User: How can a nanobody grip a site where acidic side chains surround a tryptophan and an exposed strand? The target is a DUF3806 domain-containing protein from Nocardioides.

Target: MPWFRKSSAEGPAPEATPGATETTPPAVERLTEDEVEWVRATIAELAEQGVRLGDIDDLGRHYDELLEGWLRLREADRPEPSGVLDQIGLAFGQHLADHTGLEWCVATDAQGVTIALHRPRTPGRVLLFPVDMVSKRWAAQETRVLPALARATIDAVLQIP

Starting nanobody: QVQLQESGGGLVQAGGSLRLSCTVSGRTSSNGAMGWFRQAAGKGREFVAAMRLSDGSTYHTDSVKGRFTISKDSAKNTMYLQMNSLKPEDTAVYYCAHRPSSGVLLRADGDVNWGQGTQVTVSS

Folding the sequences together gives this model.
Amino acid sequence: MPWFRKSSAEGPAPEATPGATETTPPAVERLTEDEVEWVRATIAELAEQGVRLGDIDDLGRHYDELLEGWLRLREADRPEPSGVLDQIGLAFGQHLADHTGLEWCVATDAQGVTIALHRPRTPGRVLLFPVDMVSKRWAAQETRVLPALARATIDAVLQIP
Amino acid sequence: QVQLQESGGGLVQAGGSLRLSCTVSGRTSSNGAMGWFRQAAGKGREFVAAMRLSDGSTYHTDSVKGRFTISKDSAKNTMYLQMNSLKPEDTAVYYCAHRPSSGVLLRADGDVNWGQGTQVTVSS
Repeated sequence: MPWFRKSSAEGPAPEATPGATETTPPAVERLTEDEVEWVRATIAELAEQGVRLGDIDDLGRHYDELLEGWLRLREADRPEPSGVLDQIGLAFGQHLADHTGLEWCVATDAQGVTIALHRPRTPGRVLLFPVDMVSKRWAAQETRVLPALARATIDAVLQIP
Repeated sequence: QVQLQESGGGLVQAGGSLRLSCTVSGRTSSNGAMGWFRQAAGKGREFVAAMRLSDGSTYHTDSVKGRFTISKDSAKNTMYLQMNSLKPEDTAVYYCAHRPSSGVLLRADGDVNWGQGTQVTVSS
């Protein structure tokens, strides 16, 4: 729950030490045209795997099948999941964007640089990391979560002016 | 199964320059991301710069913009960090990092392969 709804645009929880560090918002930049195409192409790879693009329930089914199959393998035999997490995370993020009006950006902070969703006209109000959101559910070995996560996230974002 | 070896660290006076190298061996992808993180004594590892390998797009943390430049030489399987106008606060162990996937870029809390690190010390 202290997950994607509370973007880094807001200050830390009351107990946090205010120093100059975690209160600095991430730097955000618009995607270049090549980055836009890369997002589209990466999402399009899911169609080659039989996923209906734009269908969050079908995306959730695909995620569940991949995670369940991956978990059935011995740990030593499990392929590196970051590629499929990119595909699913970007498709998940595109679903959020389509239903909230958030736009893709590149966000940079002390933890690194990654693709994100933000509200461009009111910077700092909303910043989501869709690939991280999906990856955290995968790391927690949670199935049947993506459609509900999308709905909860969309509802939360739409309540933030 | 990627192995990363950093080199080029050392002691330098403030205002000076160093070039770090990261040589990559093992299986690599033209679609991953590579970059540099640093860790000062008693602090957490922090992002410095990254490159998406597929198109060469580069990203730098604000504190190094204009001073550090990330680049690659694909023929040598080597990534570089050119560090100019060095300051004492740049003193840290610098780590090369690689993410093997399609280039969603690079985060320290993600699936990242790390080098062993190279010390950079900037004296005042």

Model: It must cover nonpolar surface while compensating charged groups for the water they lose. Initially, binder Leu106 and Ala108 pair with the backbone of target Val113 and Gln111, with salt bridges nearby.

All structures and effects here are computed predictions, not binding measurements. Numbering is sequential along each chain, not an antibody scheme, and residues are the binder's unless marked as the target's. Each mutant is compared with the parent, the best design so far.

User: What does p.Ala50Gly/p.Val104Ile/p.Arg107Lys do?

Model: Predicted affinity decreases. In CDR3, Lys107 keeps arginine's charge but loses its salt bridge to target Asp109. Ile104 gives up valine's packing against target Trp38, Asp86 and Val131.

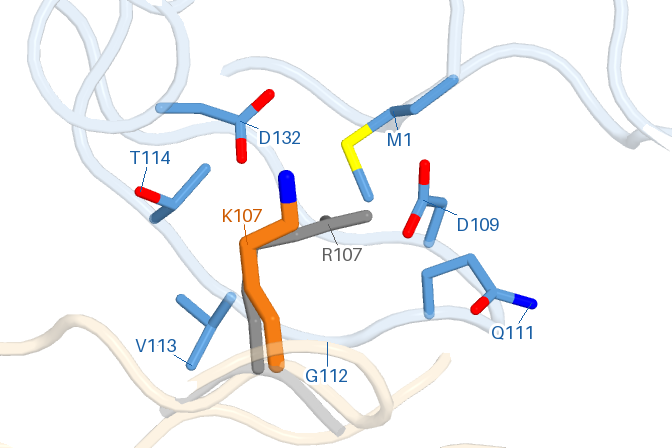
p.Arg107Lys near target Asp109 and Thr114, with the old side chain gray, the new orange and target residues blue. Only one of the repeated predictions is pictured each time, with dashes for its possible hydrogen bonds; a bond that most other predictions lack is treated as absent in the text.

User: And p.Gly103Met/p.Ala108Thr?

Model: Predicted affinity is essentially unchanged, so the parent stays. Met103 rests against target Trp38 and Thr108 against target Gln111, but framework Lys65 loses its bridge to target Glu29, perhaps offsetting them.

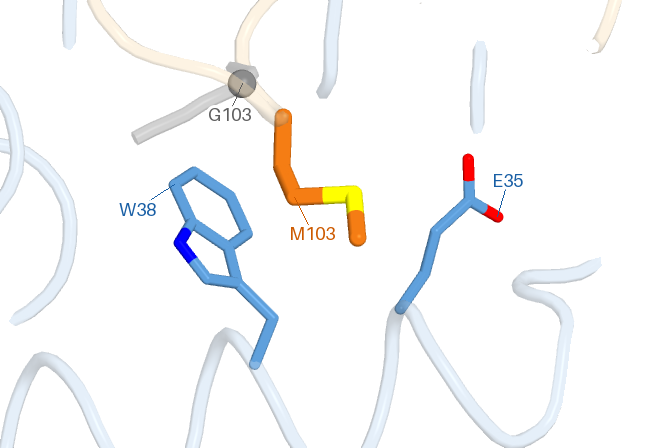
p.Gly103Met near target Glu35 and Trp38.

User: What about p.Arg99Gly/p.Leu105Phe/p.Arg107Asn?

Model: The predicted loss is large. No reliable binding geometry emerges, so contacts cannot explain it, though removing two arginines plausibly weakens attraction to this acidic site.

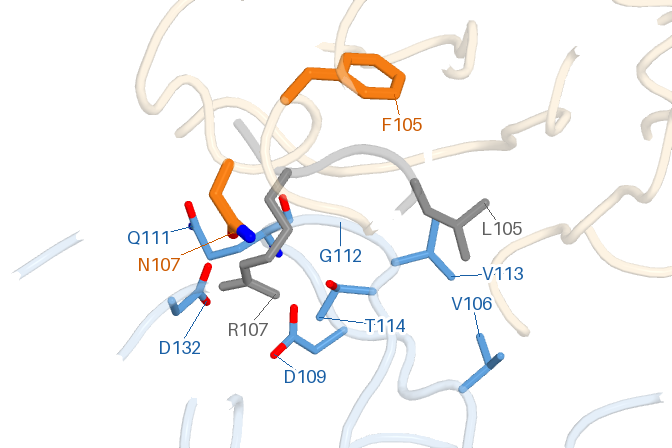
p.Leu105Phe/p.Arg107Asn overlaid on the parent's pose, near target Asp109 and Val113.

User: And p.Arg52Ser/p.Leu105Tyr/p.Arg107Ile?

Model: Predicted affinity decreases sharply. The arginines that bridge to target Glu35 and Asp109 are gone, and the mutant's placement is too uncertain to judge the tyrosine.

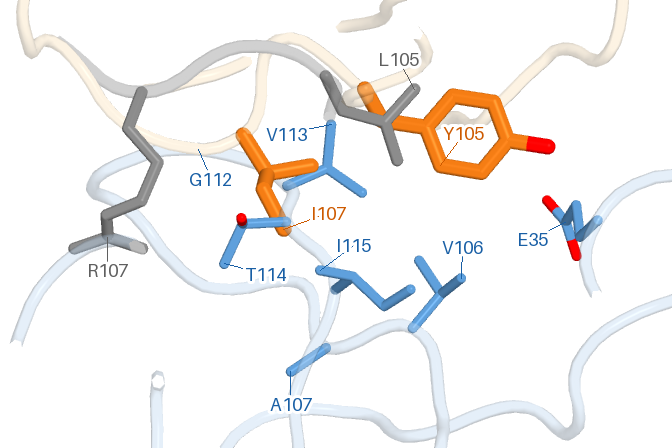
p.Leu105Tyr/p.Arg107Ile overlaid on the parent's pose, near target Val113 and Thr114.

User: How does p.Ser101Ala/p.Gly103Leu/p.Leu106Gly fare?

Model: It brings a large predicted loss, again without a dependable structure. Glycine at 106 might loosen the backbone that pairs with target Val113.

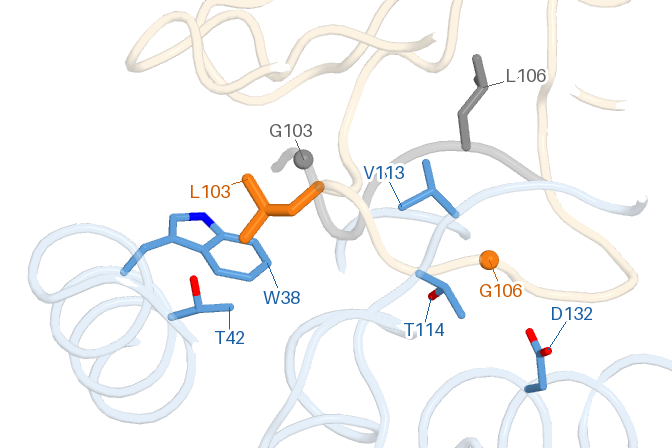
p.Gly103Leu/p.Leu106Gly overlaid on the parent's pose, near target Trp38 and Val113.

User: What about p.Tyr59Trp/p.Arg107Ser?

Model: Predicted affinity decreases greatly. In CDR2, Trp59 still covers target Val106 and Val113 but loses tyrosine's hydrogen bond to target Glu35. Ser107 bonds to the backbone of target Gln111, the bridge to target Asp109 disappears, and the binder shifts.

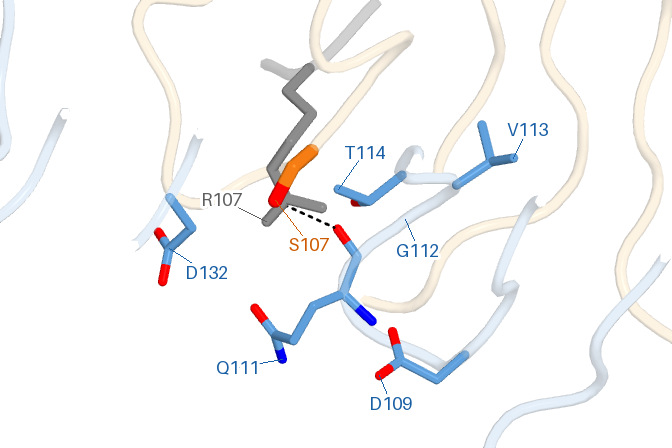
p.Arg107Ser near target Asp109 and Gln111.

User: And p.Arg99His/p.Ser102Phe?

Model: This is a predicted loss. Phe102 trades serine's hydrogen bond to target Asp86 for contact with target Val113, which Leu105 leaves as the binder moves. His99 finds no lasting partner.

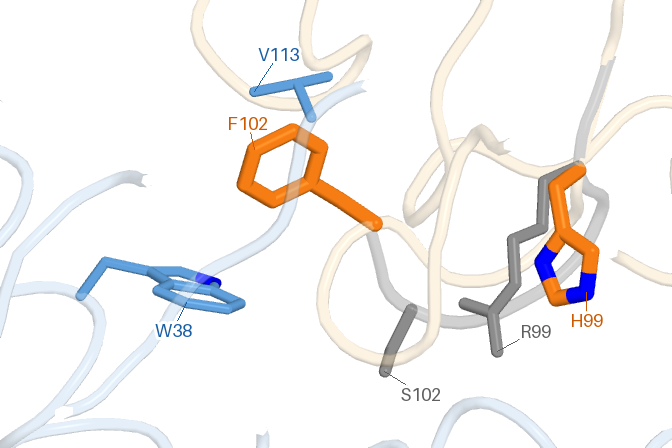
p.Arg99His/p.Ser102Phe near target Trp38 and Val113, with the parent overlaid on the new pose.

User: What does p.Ser57Arg/p.Leu105His do?

Model: Predicted affinity increases, making this the parent. Where serine only grazes target Glu35, the longer, positive Arg57 in CDR2 bridges to target Glu29 and Glu35. His105 hydrogen-bonds to target Thr114. The binder shifts, sacrificing some earlier polar contacts, and either replacement could account for the gain.

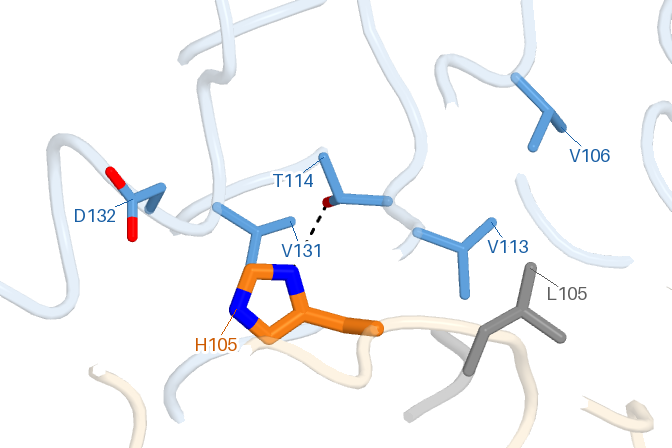
p.Leu105His near target Thr114, Val131 and Asp132.

User: And p.Val104Lys/p.Asp111His?

Model: Predicted affinity decreases. Lys104 bridges to target Asp34 and His111 removes a negative charge beside target Glu80, both seemingly helpful. However, the binder moves and Arg57 and His105 lose hydrogen bonds to target Arg30 and Thr114, which may cost more.

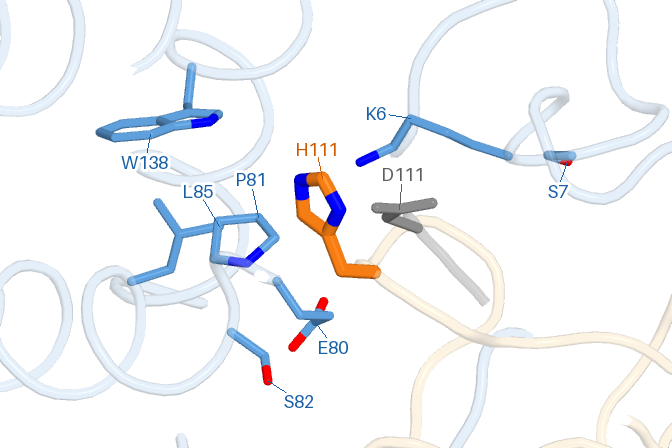
p.Asp111His near target Glu80, Pro81 and Leu85.

User: What about p.Ser102Gly/p.Val104Lys/p.His105Leu?

Model: This gives a predicted gain, and all three carry forward. Lys104 now bridges to target Asp132 while its backbone bonds to target Asp86 and Thr114. Leu105 lies against target Trp38, Val113 and Thr114. Gly102 gives up a hydrogen bond to target Trp38 but may let the loop settle differently. Lysine's value at 104 seems to depend on its neighbours.

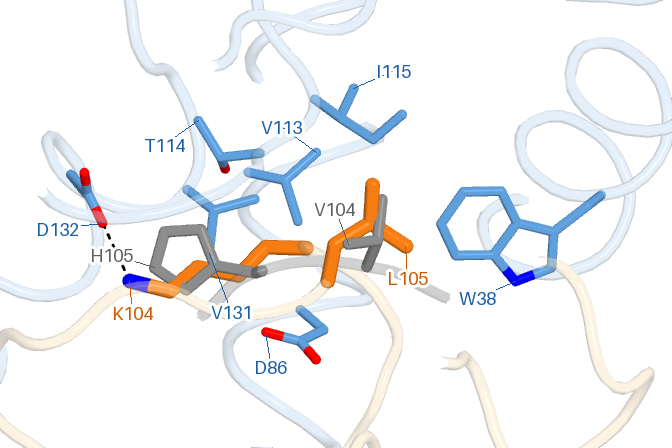
p.Val104Lys/p.His105Leu near target Trp38, Asp86 and Asp132.

User: How does p.Arg57Leu/p.Ser101Leu fare?

Model: Predicted affinity decreases steeply. Leucine can supply neither Arg57's bridge to target Glu35 nor Ser101's hydrogen bond to target Asp86. Framework Phe37 also leaves target Gln111 and Gly112.

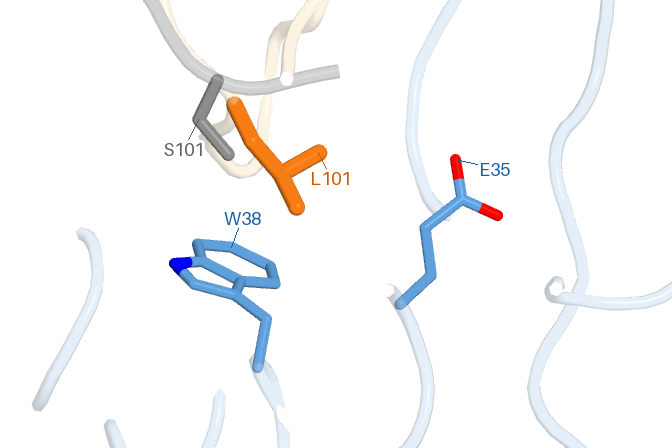
p.Ser101Leu with target Glu35 and Trp38, the parent overlaid on the new pose.

User: And p.Leu105Ile/p.Asp111Thr?

Model: Predicted affinity increases, and this becomes the parent. Ile105 keeps leucine's partners and adds target Val106 and Ile115, suggesting its branching fits better. Neutral Thr111 meets target Ser82. Nearby, Lys104 pairs its backbone with target Ile115, and Arg107 adds a bridge to target Asp132.

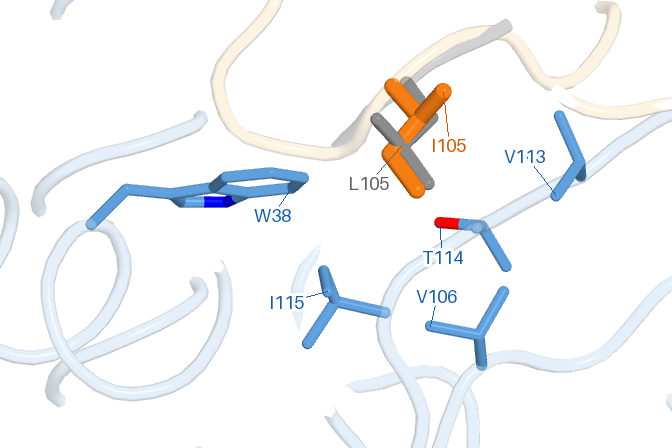
p.Leu105Ile near target Trp38, Val106 and Ile115.

User: What does p.Arg52Leu/p.Thr111Glu do?

Model: A large predicted loss follows. Leu52 in CDR2 loses arginine's packing against target Trp38, while Glu111 approaches target Glu80, probably repelling it. The binder shifts, and Ser101's bond to target Asp86 breaks.

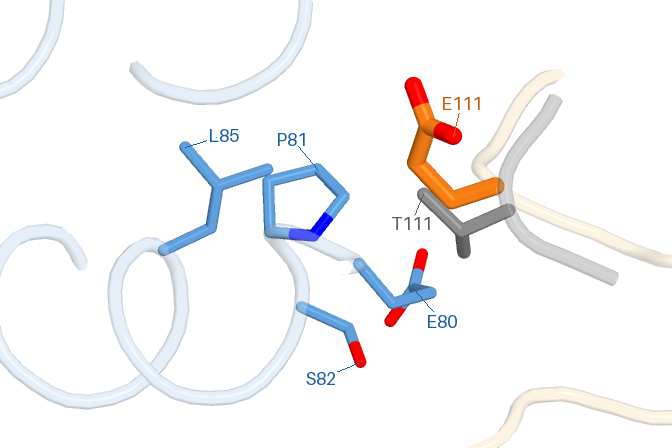
p.Thr111Glu near target Glu80 and Ser82.

User: And p.Pro100Asp/p.Arg107Ser/p.Thr111Asp?

Model: Predicted affinity decreases. Ser107 cannot maintain the bridges to target Asp109 and Asp132. Asp100 loses proline's packing against target Glu80, and Asp111 puts a like charge beside that glutamate.

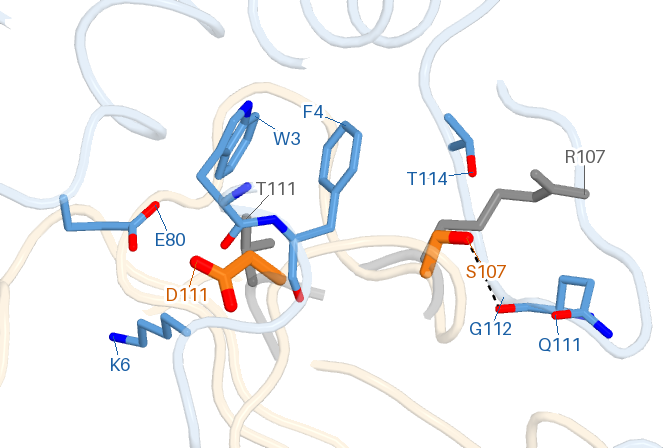
p.Arg107Ser/p.Thr111Asp near target Glu80 and Gln111, with the parent overlaid on the new pose.

User: What about p.Ile105Thr/p.Thr111Val?

Model: The predicted loss is large. Of isoleucine's partners, the smaller, polar Thr105 keeps only target Thr114. Val111 resembles threonine in shape but loses contact with target Ser82, so the hydroxyl may matter.

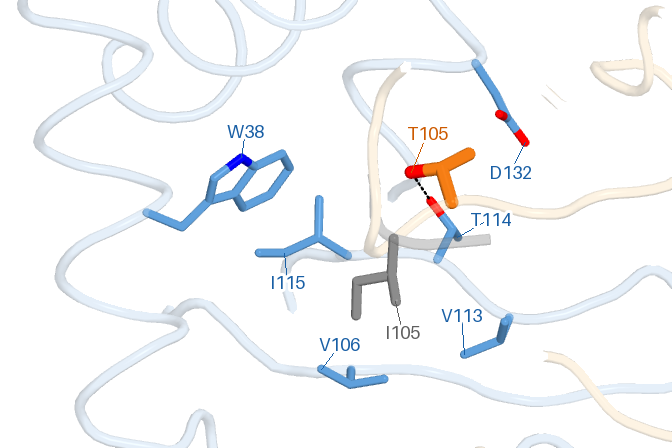
p.Ile105Thr near target Trp38, Thr114 and Ile115.

User: And p.Arg99Asn/p.Lys104Asn?

Model: Predicted affinity decreases markedly. Arg99's bridge to target Asp86 and Lys104's to target Asp132 both vanish. Asn104 bonds to the backbone of target Asp132 instead, but neutral contacts appear to be poor substitutes.

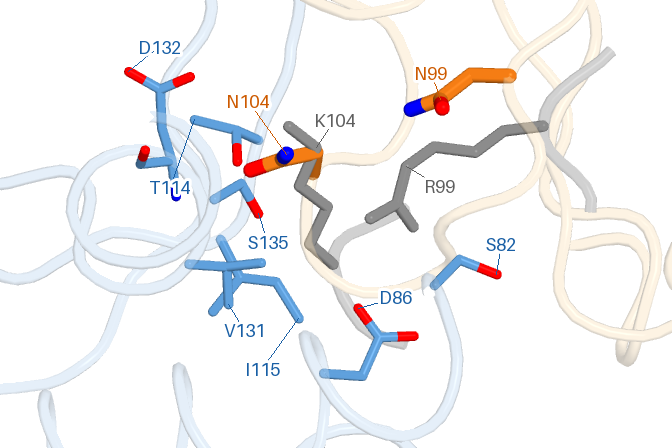
p.Arg99Asn/p.Lys104Asn near target Asp86 and Asp132.

User: Which design is best overall?

Model: The one carrying p.Ser57Arg/p.Ser102Gly/p.Val104Lys/p.Leu105Ile/p.Asp111Thr, with a large predicted gain over the start and a confidently modelled interface.

Its sequence: QVQLQESGGGLVQAGGSLRLSCTVSGRTSSNGAMGWFRQAAGKGREFVAAMRLSDGRTYHTDSVKGRFTISKDSAKNTMYLQMNSLKPEDTAVYYCAHRPSGGKILRADGTVNWGQGTQVTVSS

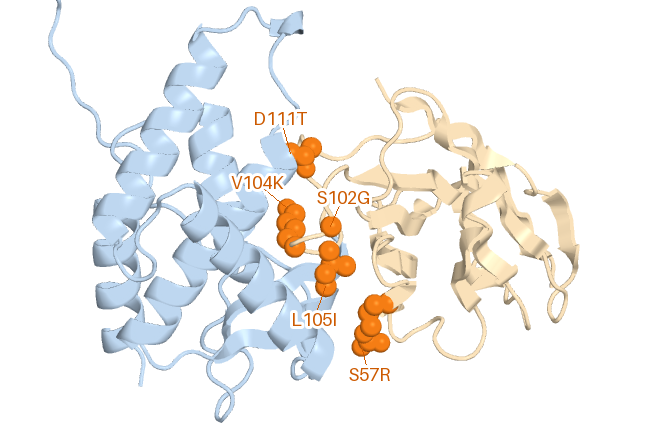
The final complex, target pale blue and binder pale orange, with changed side chains as orange spheres.

User: What does this target want from a binder?

Model: The predictions favor a nonpolar core ringed by positive charge. Phe47, Tyr59 and Ile105 gather around target Val113, while the backbone at 104, 106 and 108 pairs with target Ile115, Val113 and Gln111. Around them, Arg57 meets target Glu35, Lys65 target Glu29, Arg99 target Asp86, Lys104 target Asp132, and Arg107 both target Asp109 and Asp132. Small hydroxyl side chains suit 101 and 111, beside target Ser82.

They disfavor acids near target Glu80, threonine or large aromatics at 105, and removing Arg52, Arg99 or Arg107. Every mutant combines replacements, so these preferences for single positions remain inferences.